A minibinder against a bacterial 6-carboxy-5,6,7,8-tetrahydropterin synthase

The starting design is a 69-residue minibinder that lays its first and third helices against a largely helical patch of bacterial 6-carboxy-5,6,7,8-tetrahydropterin synthase. Every structure and binding outcome here is a computed prediction, and none has been measured.

Target sequence: MKVVKSFSFDIAHMLDCHDGKCKNLHGHTYRLEVEISGELIQDGPKEGMIMDFSDLKQAVKQWIVDPMDHAFLYNTKSEREVALAEMLEGWDLKTYALDCRTTAEAVSYHIYHVLREQGNLPVTRIRLWETPTSYSEYEGE

Starting design: GRHWSSRGMKFIMKIAAAAASYAVEGDEEDLREFYEALEEMLREMGETEESRAIYRRALEAIERIAARR

Backbone model:
């Protein structure tokens, strides 16, 4: 059995100019779909559910939505992005570090693994919408 | 934490991006863009508590960058 819950949050990130002349800072409103799967609970007040949706909601908020919402997502391997993140932190602005370019594909991969490994959720698929019509999707492997 | 206005955020991002590029590249153009962004902020926002706070923090940041070079 599978269920999906959706979330929304805003980020900023830098699309790197390899020649160093460009400072392309973008914002996105992400729509995040978290798919979980598992067997139905057989007894008690949660019978017939994979898990309580309020527990799913709390875990996704704790591990992904709340840390990333209104954050500057950045690549720790980019000197320019690190310098920018450090300055923004000096202005009391939120940052969120990744160890790669902050593409939608990389963010989808990251969300999947954080929710499984830190959130202990039976996640089977992440879909991350960058616009109303385009998404990146990761199913593990 | 401090809450910045939408206009303040626009200028913080512009100022910080120029300073970060200067910290990495040392290019005089980045430093010029930094000071131009500060001037633009003062023209558009005026001298308010918010714009003064941004201005002060920006100068502290660029001074630290210059001291490391």
């Amino acid at each position: 059995m599978k269920v999906v819950k959706s979330f929304s949050f805003d980020i900023a990130h830098m699309l790197d100019c390899h020649d160093g002349k460009c400072k392309n800072l973008h914002g996105h409103t992400y729509r995040l779909e978290v798919e979980i799967s598992g067997e139905l609970i057989q007894d008690g007040p949660k019978e017939g559910m994979i898990m309580d949706f309020s527990d799913l909601k709390q875990a996704v908020k704790q591990w992904i939505v709340d840390p990333m919402d209104h954050a500057f997502l950045y690549n720790t391997k980019s000197e320019r992005e690190v310098a920018l993140a450090e300055m923004l932190e000096g202005w009391d602005l939120k940052t969120y570090a990744l160890d790669c370019r902050t593409t939608a594909e990389a963010v989808s991969y990251h969300i999947y693994h954080v929710l499984r490994e830190q959130g202990n959720l039976p996640v089977t698929r992440i879909r991350l919408w960058e616009t109303p019509t385009s998404y990146s999707e990761y199913e593990g492997e | 934490g401090r809450h910045w206005s939408s206009r303040g955020m626009k200028f913080i991002m512009k100022i910080a991006a120029a300073a970060a590029s200067y910290a990495v590249e040392g290019d005089e153009e980045d430093l010029r863009e930094f000071y131009e962004a500060l001037e633009e902020m003062l023209r558009e926002m005026g001298e308010t508590e918010e714009s003064r706070a941004i201005y002060r923090r920006a100068l502290e940041a660029i001074e630290r960058i210059a001291a490391r070079r």

The binder's first helix runs along the target's helix from Glu79 to Trp91. Binder Met9 meets target Leu93, Ile12 meets Trp91, and Met13 meets Leu25 and Leu88. Further along, binder Ala16 and Ala19 lie against target Met87, Ala20 against Ala83 and Leu84, and Val24 against Glu79, while Glu25 forms a salt bridge with Arg80. The binder's Arg57 and Ala58, on the third helix, also reach target Trp91, whose backbone makes a hydrogen bond with binder Trp4. Each round alters the best design so far, which we call the parent.

Round 1 makes A19Q+R57M. Binder Ala19 rests on target Met87, while Arg57 lies against Trp91, hydrogen-bonds to the Gly90 backbone and pairs with Asp92. The double mutation is predicted to spare affinity, and the parent stays. Gln19 reaches both Met87 and Trp91, and Met57 keeps only the Trp91 contact. Elsewhere, binder Asp30 pairs with target Lys21, and binder Ile65 settles on Met87 as Ala16 leaves it. Gains and losses may simply cancel.

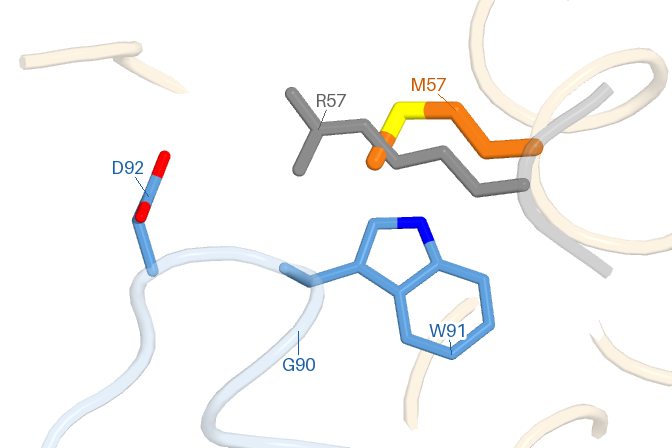
R57M beside target Gly90, Trp91 and Asp92, with the old side chain in gray, the new one in orange and target residues in blue. These views use one predicted model apiece and draw its polar contacts as dashes; the text counts only contacts that most of the models share.

Round 2 takes R57M alone, again replacing the arginine that engages target Gly90, Trp91 and Asp92. In the prediction, the variant performs on par with the parent and is set aside. Met57 still covers Trp91, but the arginine's polar bonds are gone, as is the hydrogen bond from binder Trp4. A long, nonpolar side chain against the indole ring apparently serves about as well.

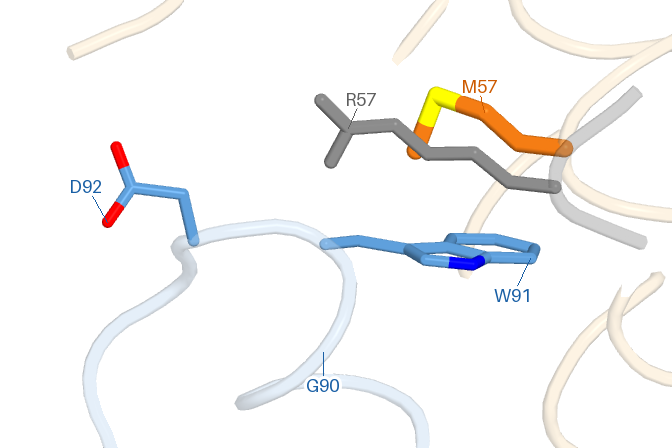
R57M with target Gly90, Trp91 and Asp92.

Round 3 brings E33K+A58S. Binder Glu33, on the second helix, has no steady target contact, and Ala58 sits against target Trp91. With these changes the complex is expected to form as readily, so the parent stands. Lys33 finds no partner and Ser58 only grazes Trp91, suggesting that little depends on the alanine's small contact.

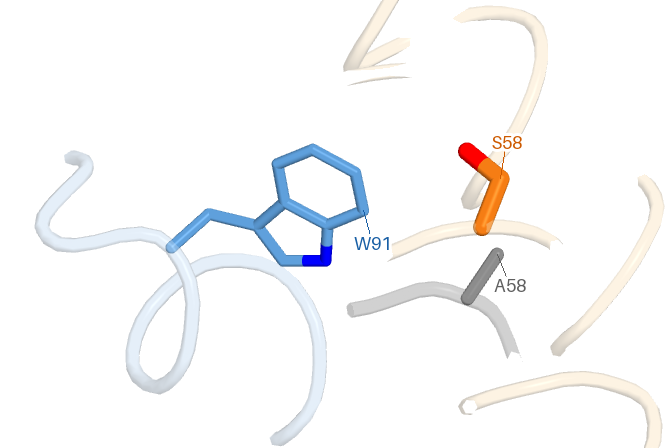
A58S next to target Trp91.

Round 4 is I12F, at the binder isoleucine that lies against target Trp91. The modelled interface binds far worse, and the change is dropped. No reliable pose emerges, so there are no new contacts to read. Plausibly, a rigid aromatic ring cannot fit the space that isoleucine fills beside the tryptophan.

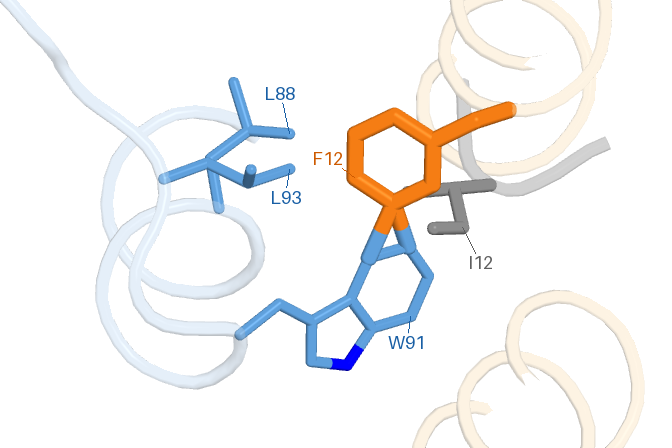
I12F with target Leu88, Trp91 and Leu93.

Round 5 combines E33D+R57S. Binder Glu33 has no steady partner, while Arg57 engages target Gly90, Trp91 and Asp92. Introducing the pair lowers predicted binding, and the parent is kept. Asp33 brushes target Lys23, and Ser57 touches Trp91 without the polar bonds. Since methionine also lacks those bonds and is tolerated, serine's shortness is the likelier cause, although E33D cannot be excluded.

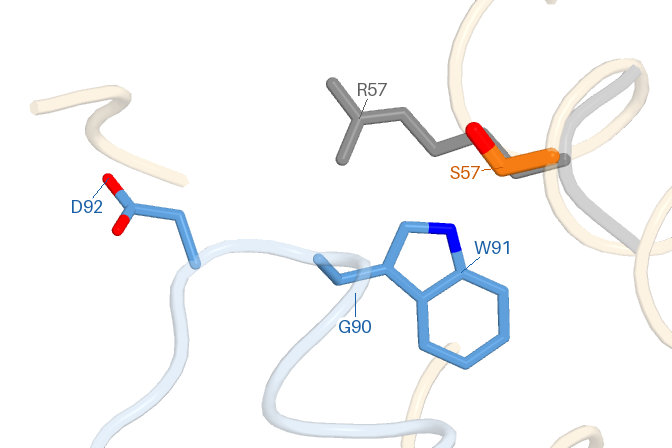
R57S with target Gly90, Trp91 and Asp92.

Round 6 tries D30E, at a second-helix position with no steady hold on the target. The mutation leaves computed affinity about the same and is not kept. Glu30 just reaches target Lys23, and binder Ala16 slips off Met87. A glancing approach between exposed charges probably adds little.

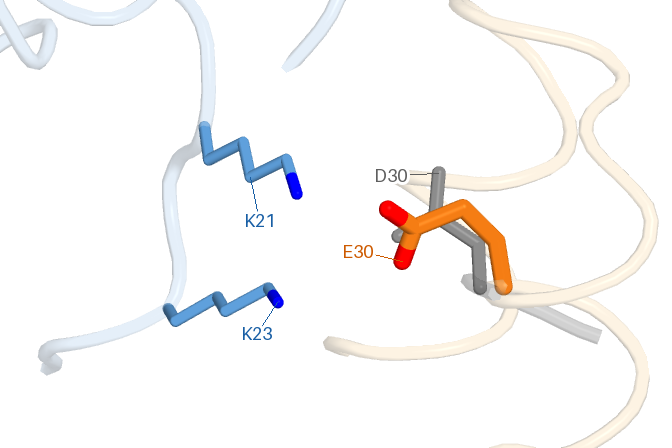
D30E near target Lys21 and Lys23.

Round 7 replaces the same unengaged aspartate with D30P. Against the target, this variant is predicted to match the parent, which stays. Pro30 makes no steady contact, though binder Ala61 now meets target Met87. Proline often disrupts helices, but this one falls near the start of its helix, where the ring is usually easier to accommodate.

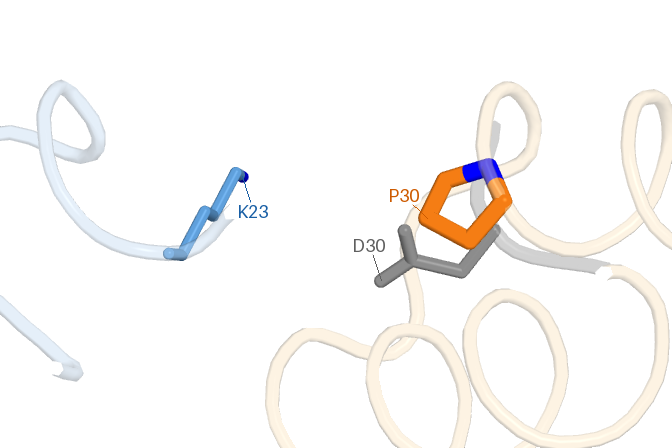
D30P near target Lys23.

Round 8 makes I12V+I54K. Binder Ile12 lies against target Trp91, and Ile54 just brushes it. After these changes the complex is predicted to form far less readily, and both are discarded. The variant has no trustworthy pose. Valine may leave a gap beside the tryptophan, or lysine may bring a charge into nonpolar surroundings, and this round cannot separate the two.

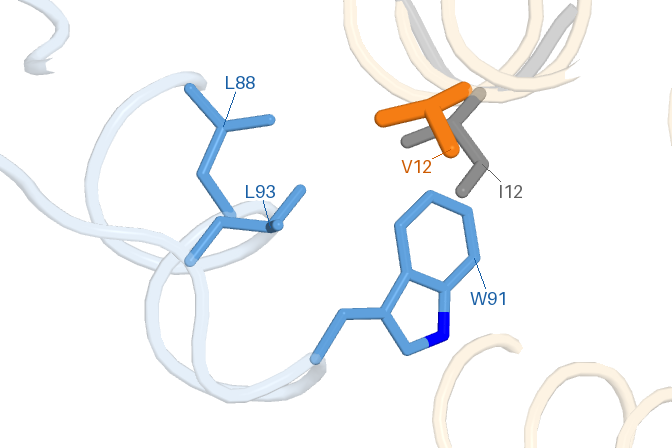
I12V with target Leu88, Trp91 and Leu93.

Round 9 introduces D27K+A61E. Binder Asp27 sits in a loop with no steady target contact, and Ala61, on the third helix, grazes target Met87. The interface is predicted to bind better, and this variant becomes the parent. Lys27 remains unengaged, and Glu61 still only grazes Met87. The new contacts are on the first helix, where binder Ile12 gains target Leu93, Ala17 gains Leu84 and Ala20 gains Met87, while Ala16 loosens from Met87. The helix may be seating better, but the changed residues' own contacts do not explain why, and neither can take the credit alone.

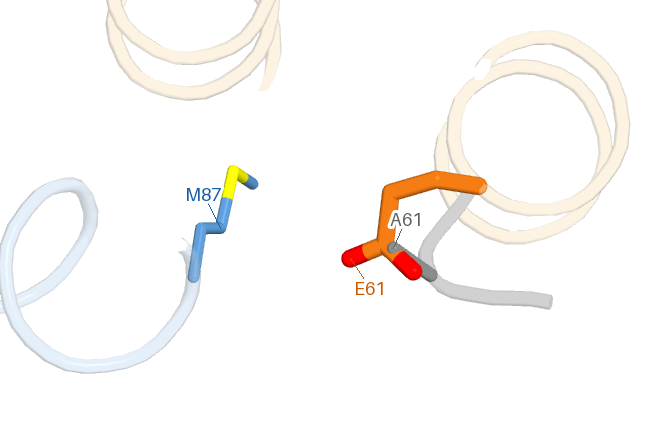
A61E beside target Met87.

Round 10 tests S21K+E25D. Binder Ser21 lightly touches target Arg80, with which Glu25 forms its salt bridge. Introducing both should leave modelled binding intact, and neither is carried forward. The shorter Asp25 keeps the bridge, which may explain the tolerance. Binder Lys21 skims target Asn24, and binder Met13 loses target Leu25.

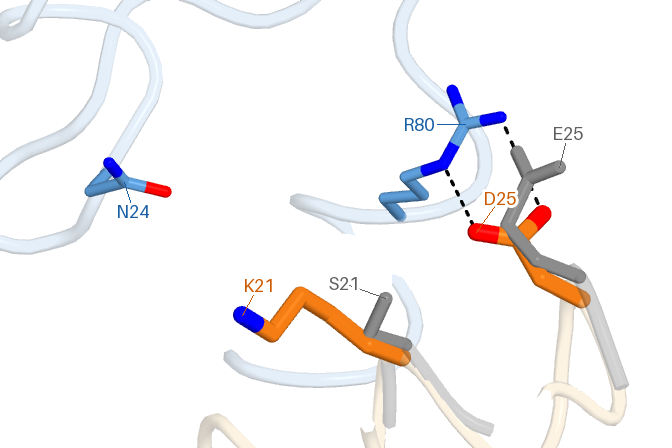
E25D and S21K with target Asn24 and Arg80.

Round 11 is K10F, at a first-helix lysine without a steady target contact. The mutation is predicted to spare affinity, so the parent holds. Phe10 finds nothing to rest on, and binder Met13 again loses target Leu25. Added hydrophobic surface presumably helps only where it meets the target.

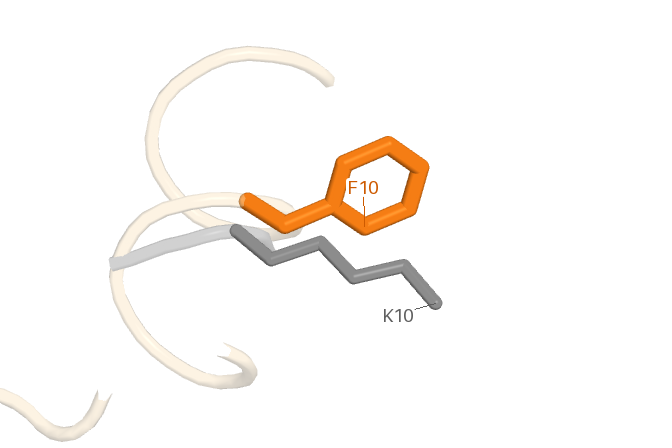
K10F, with no target residue close enough to draw.

Round 12 pairs V24A+R57N. Binder Val24 lies against target Glu79, and in this parent Arg57 holds the Gly90 backbone and Trp91, without the Asp92 bridge. The variant's computed performance is far worse than the parent's, and it is dropped. Ala24 touches Glu79 and Arg80, while Asn57 keeps only Trp91. Binder Glu61 gains target Met87, and Ala17 loses Leu84. Another short residue at 57 is a reasonable suspect, but the smaller side chain at 24 could matter too.

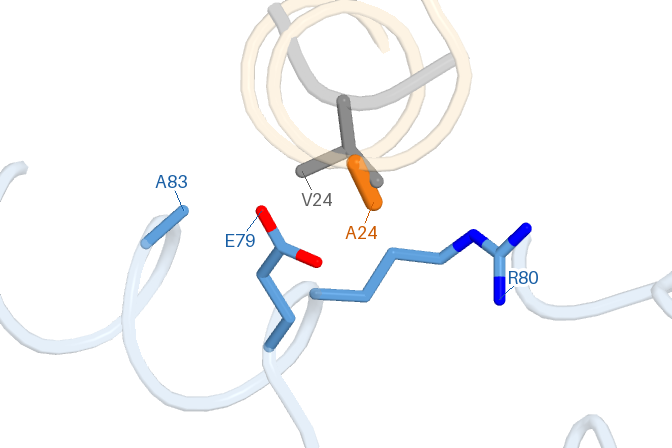
V24A with target Glu79, Arg80 and Ala83.

Round 13 makes A16M, where the binder's alanine only skims target Leu84, Met87 and Leu88. With this change the complex is expected to form more readily, and the variant becomes the parent. Met16 lies against both Met87 and Trp91. Binder Glu61 now rests on Trp91 and hydrogen-bonds to it, while Ala19 gives up Met87. The long, flexible methionine probably fills hydrophobic space that alanine leaves open.

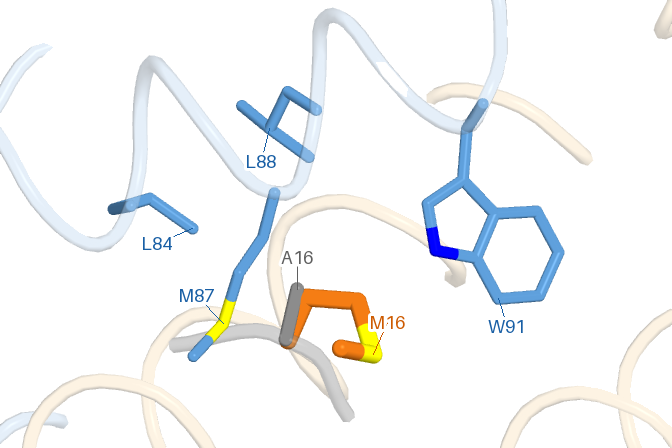
A16M among target Leu84, Met87, Leu88 and Trp91.

Round 14 brings A17R+R57A. Binder Ala17 sits on target Leu84, and Arg57 holds Gly90 and Trp91. The predicted interface binds far worse, so both changes are discarded. Arg17 reaches target Leu25 as well as Leu84, and Ala57 retains only Trp91. Binder Met13 trades target Leu93 for Phe72, and both Trp4 and Glu61 lose their hydrogen bonds to Trp91. A bulky charge among leucines could displace the first helix, and truncating residue 57 could loosen the third, so either may be responsible.

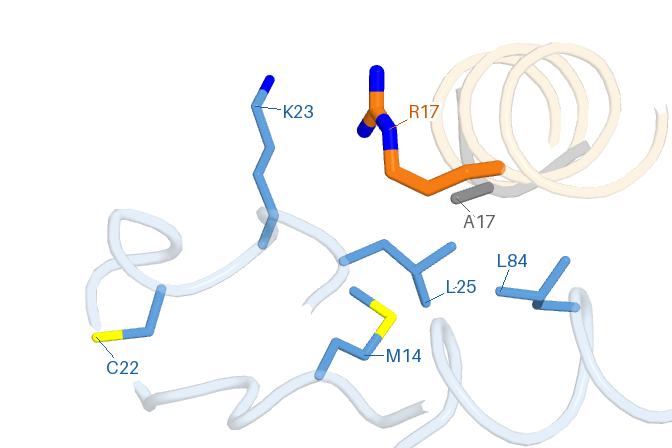
A17R with target Met14, Cys22, Lys23, Leu25 and Leu84.

Round 15 is I62L, at a third-helix residue with no steady target contact. Introducing it leaves predicted binding intact, and the parent is unchanged. Leu62 also stays clear of the target, so this conservative swap has little obvious way to affect the interface.

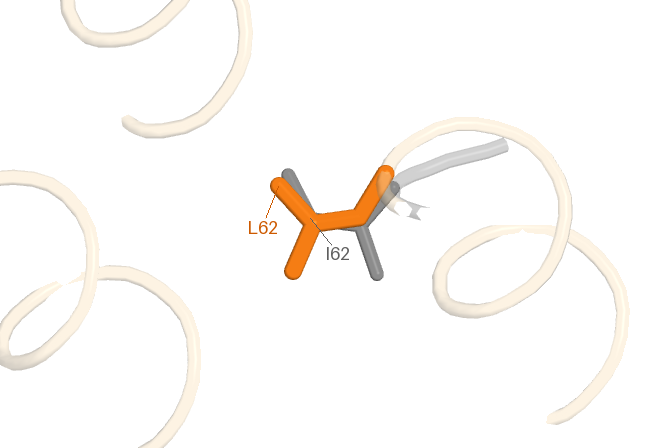
I62L, with no target residue near enough to show.

Round 16 takes E25D alone, at the binder glutamate paired with target Arg80. The mutation has no clear effect on computed affinity and is not adopted. Asp25 preserves the salt bridge, as in round 10, suggesting that the flexible arginine can meet an acid of either length.

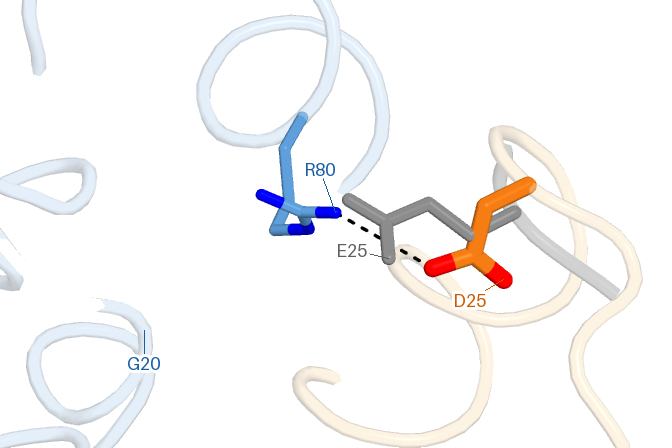
E25D with target Gly20 and Arg80.

Round 17 combines R7E+I65V. Binder Arg7 has no steady partner, and Ile65 lies on target Met87 in this parent. The variant is predicted to perform on par with the parent, which is retained. Glu7 stays unengaged, Val65 only grazes Met87, and binder Glu61 no longer rests against Trp91. These contacts on the rim appear to have some slack.

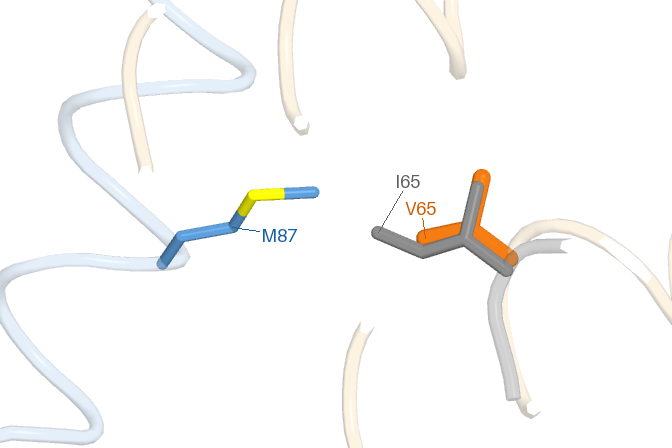
I65V beside target Met87.

Round 18 tries E33N, where the binder's glutamate now brushes target Lys23. The modelled complex forms as readily, and the parent stays. Asn33 has no steady contact, so the fleeting approach to the lysine was probably worth little.

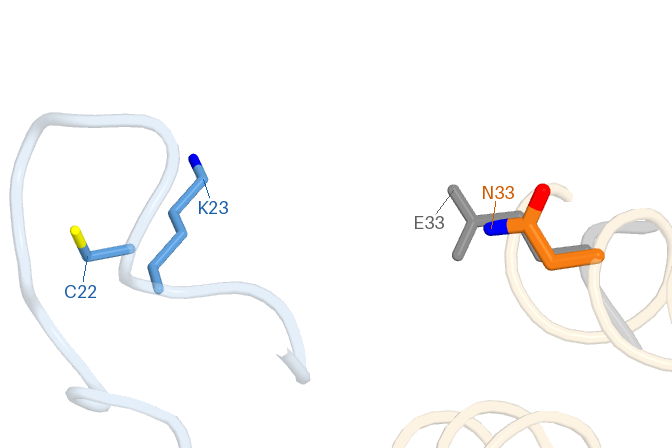
E33N near target Cys22 and Lys23.

Round 19 makes E33L+I54M. Binder Glu33 skims target Lys23, and Ile54 now lies against Trp91. The interface is predicted to bind no differently, and the pair is not kept. Leu33 makes no steady contact, while Met54 maintains the one with Trp91, as a nonpolar side chain of similar size might be expected to do.

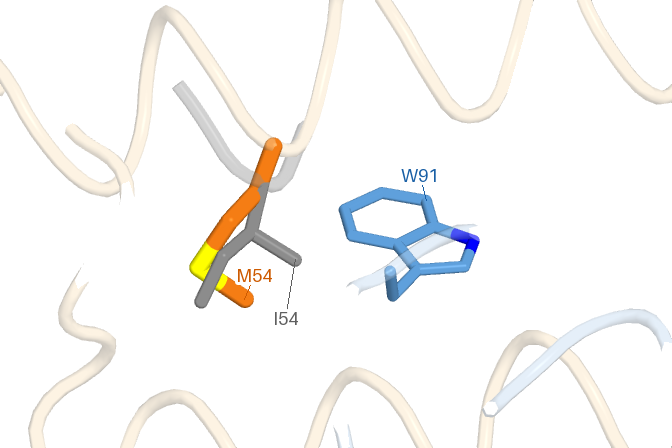
I54M against target Trp91.

The best design is therefore the one from round 13, carrying A16M+D27K+A61E. It has a confidently modelled interface and is predicted to bind far better than the start.

Final design: GRHWSSRGMKFIMKIMAAAASYAVEGKEEDLREFYEALEEMLREMGETEESRAIYRRALEEIERIAARR

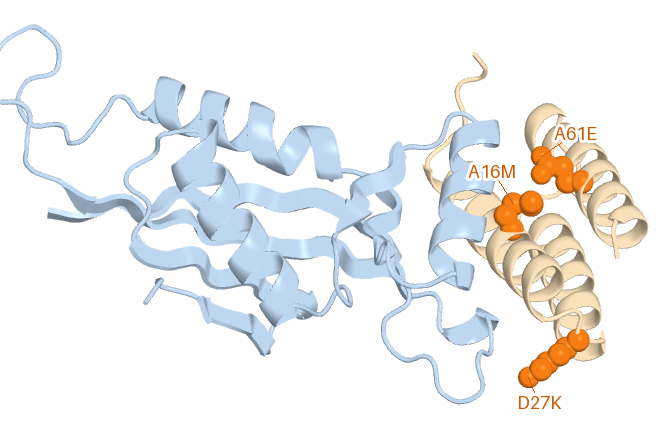
The whole final complex, with the target in pale blue, the binder in pale orange and the side chains that differ from the start as orange spheres.

What the predictions favor on this target is close, mostly nonpolar packing around its Trp91 and Met87. On the binder's first helix, that means isoleucine at 12, against Trp91 and Leu93, and methionine at 16, spanning Met87 and Trp91, the only single change that improves predicted binding. Binder Met9 and Met13 extend the patch over target His70, Leu25, Leu88 and Leu93, and the small Ala17 and Ala20 fit against Leu84. Binder Trp4, Ile54, Arg57, Ala58 and Glu61 complete the enclosure of Trp91. Position 57 seems to need length, from arginine or methionine, while 54 accepts isoleucine or methionine. Glu61 offers a hydrogen bond, though its benefit is never separated from that of Lys27. At the far end, either acid at binder position 25 pairs with target Arg80.

The predictions argue most directly against phenylalanine at binder position 12. They also warn against short residues at 57, valine at 12, lysine at 54, arginine at 17 and alanine at 24, although each of these appears only alongside another change. Binder positions 7, 10, 30, 33 and 62, which make little or no contact with the target, tolerate substitution but yield no predicted gain.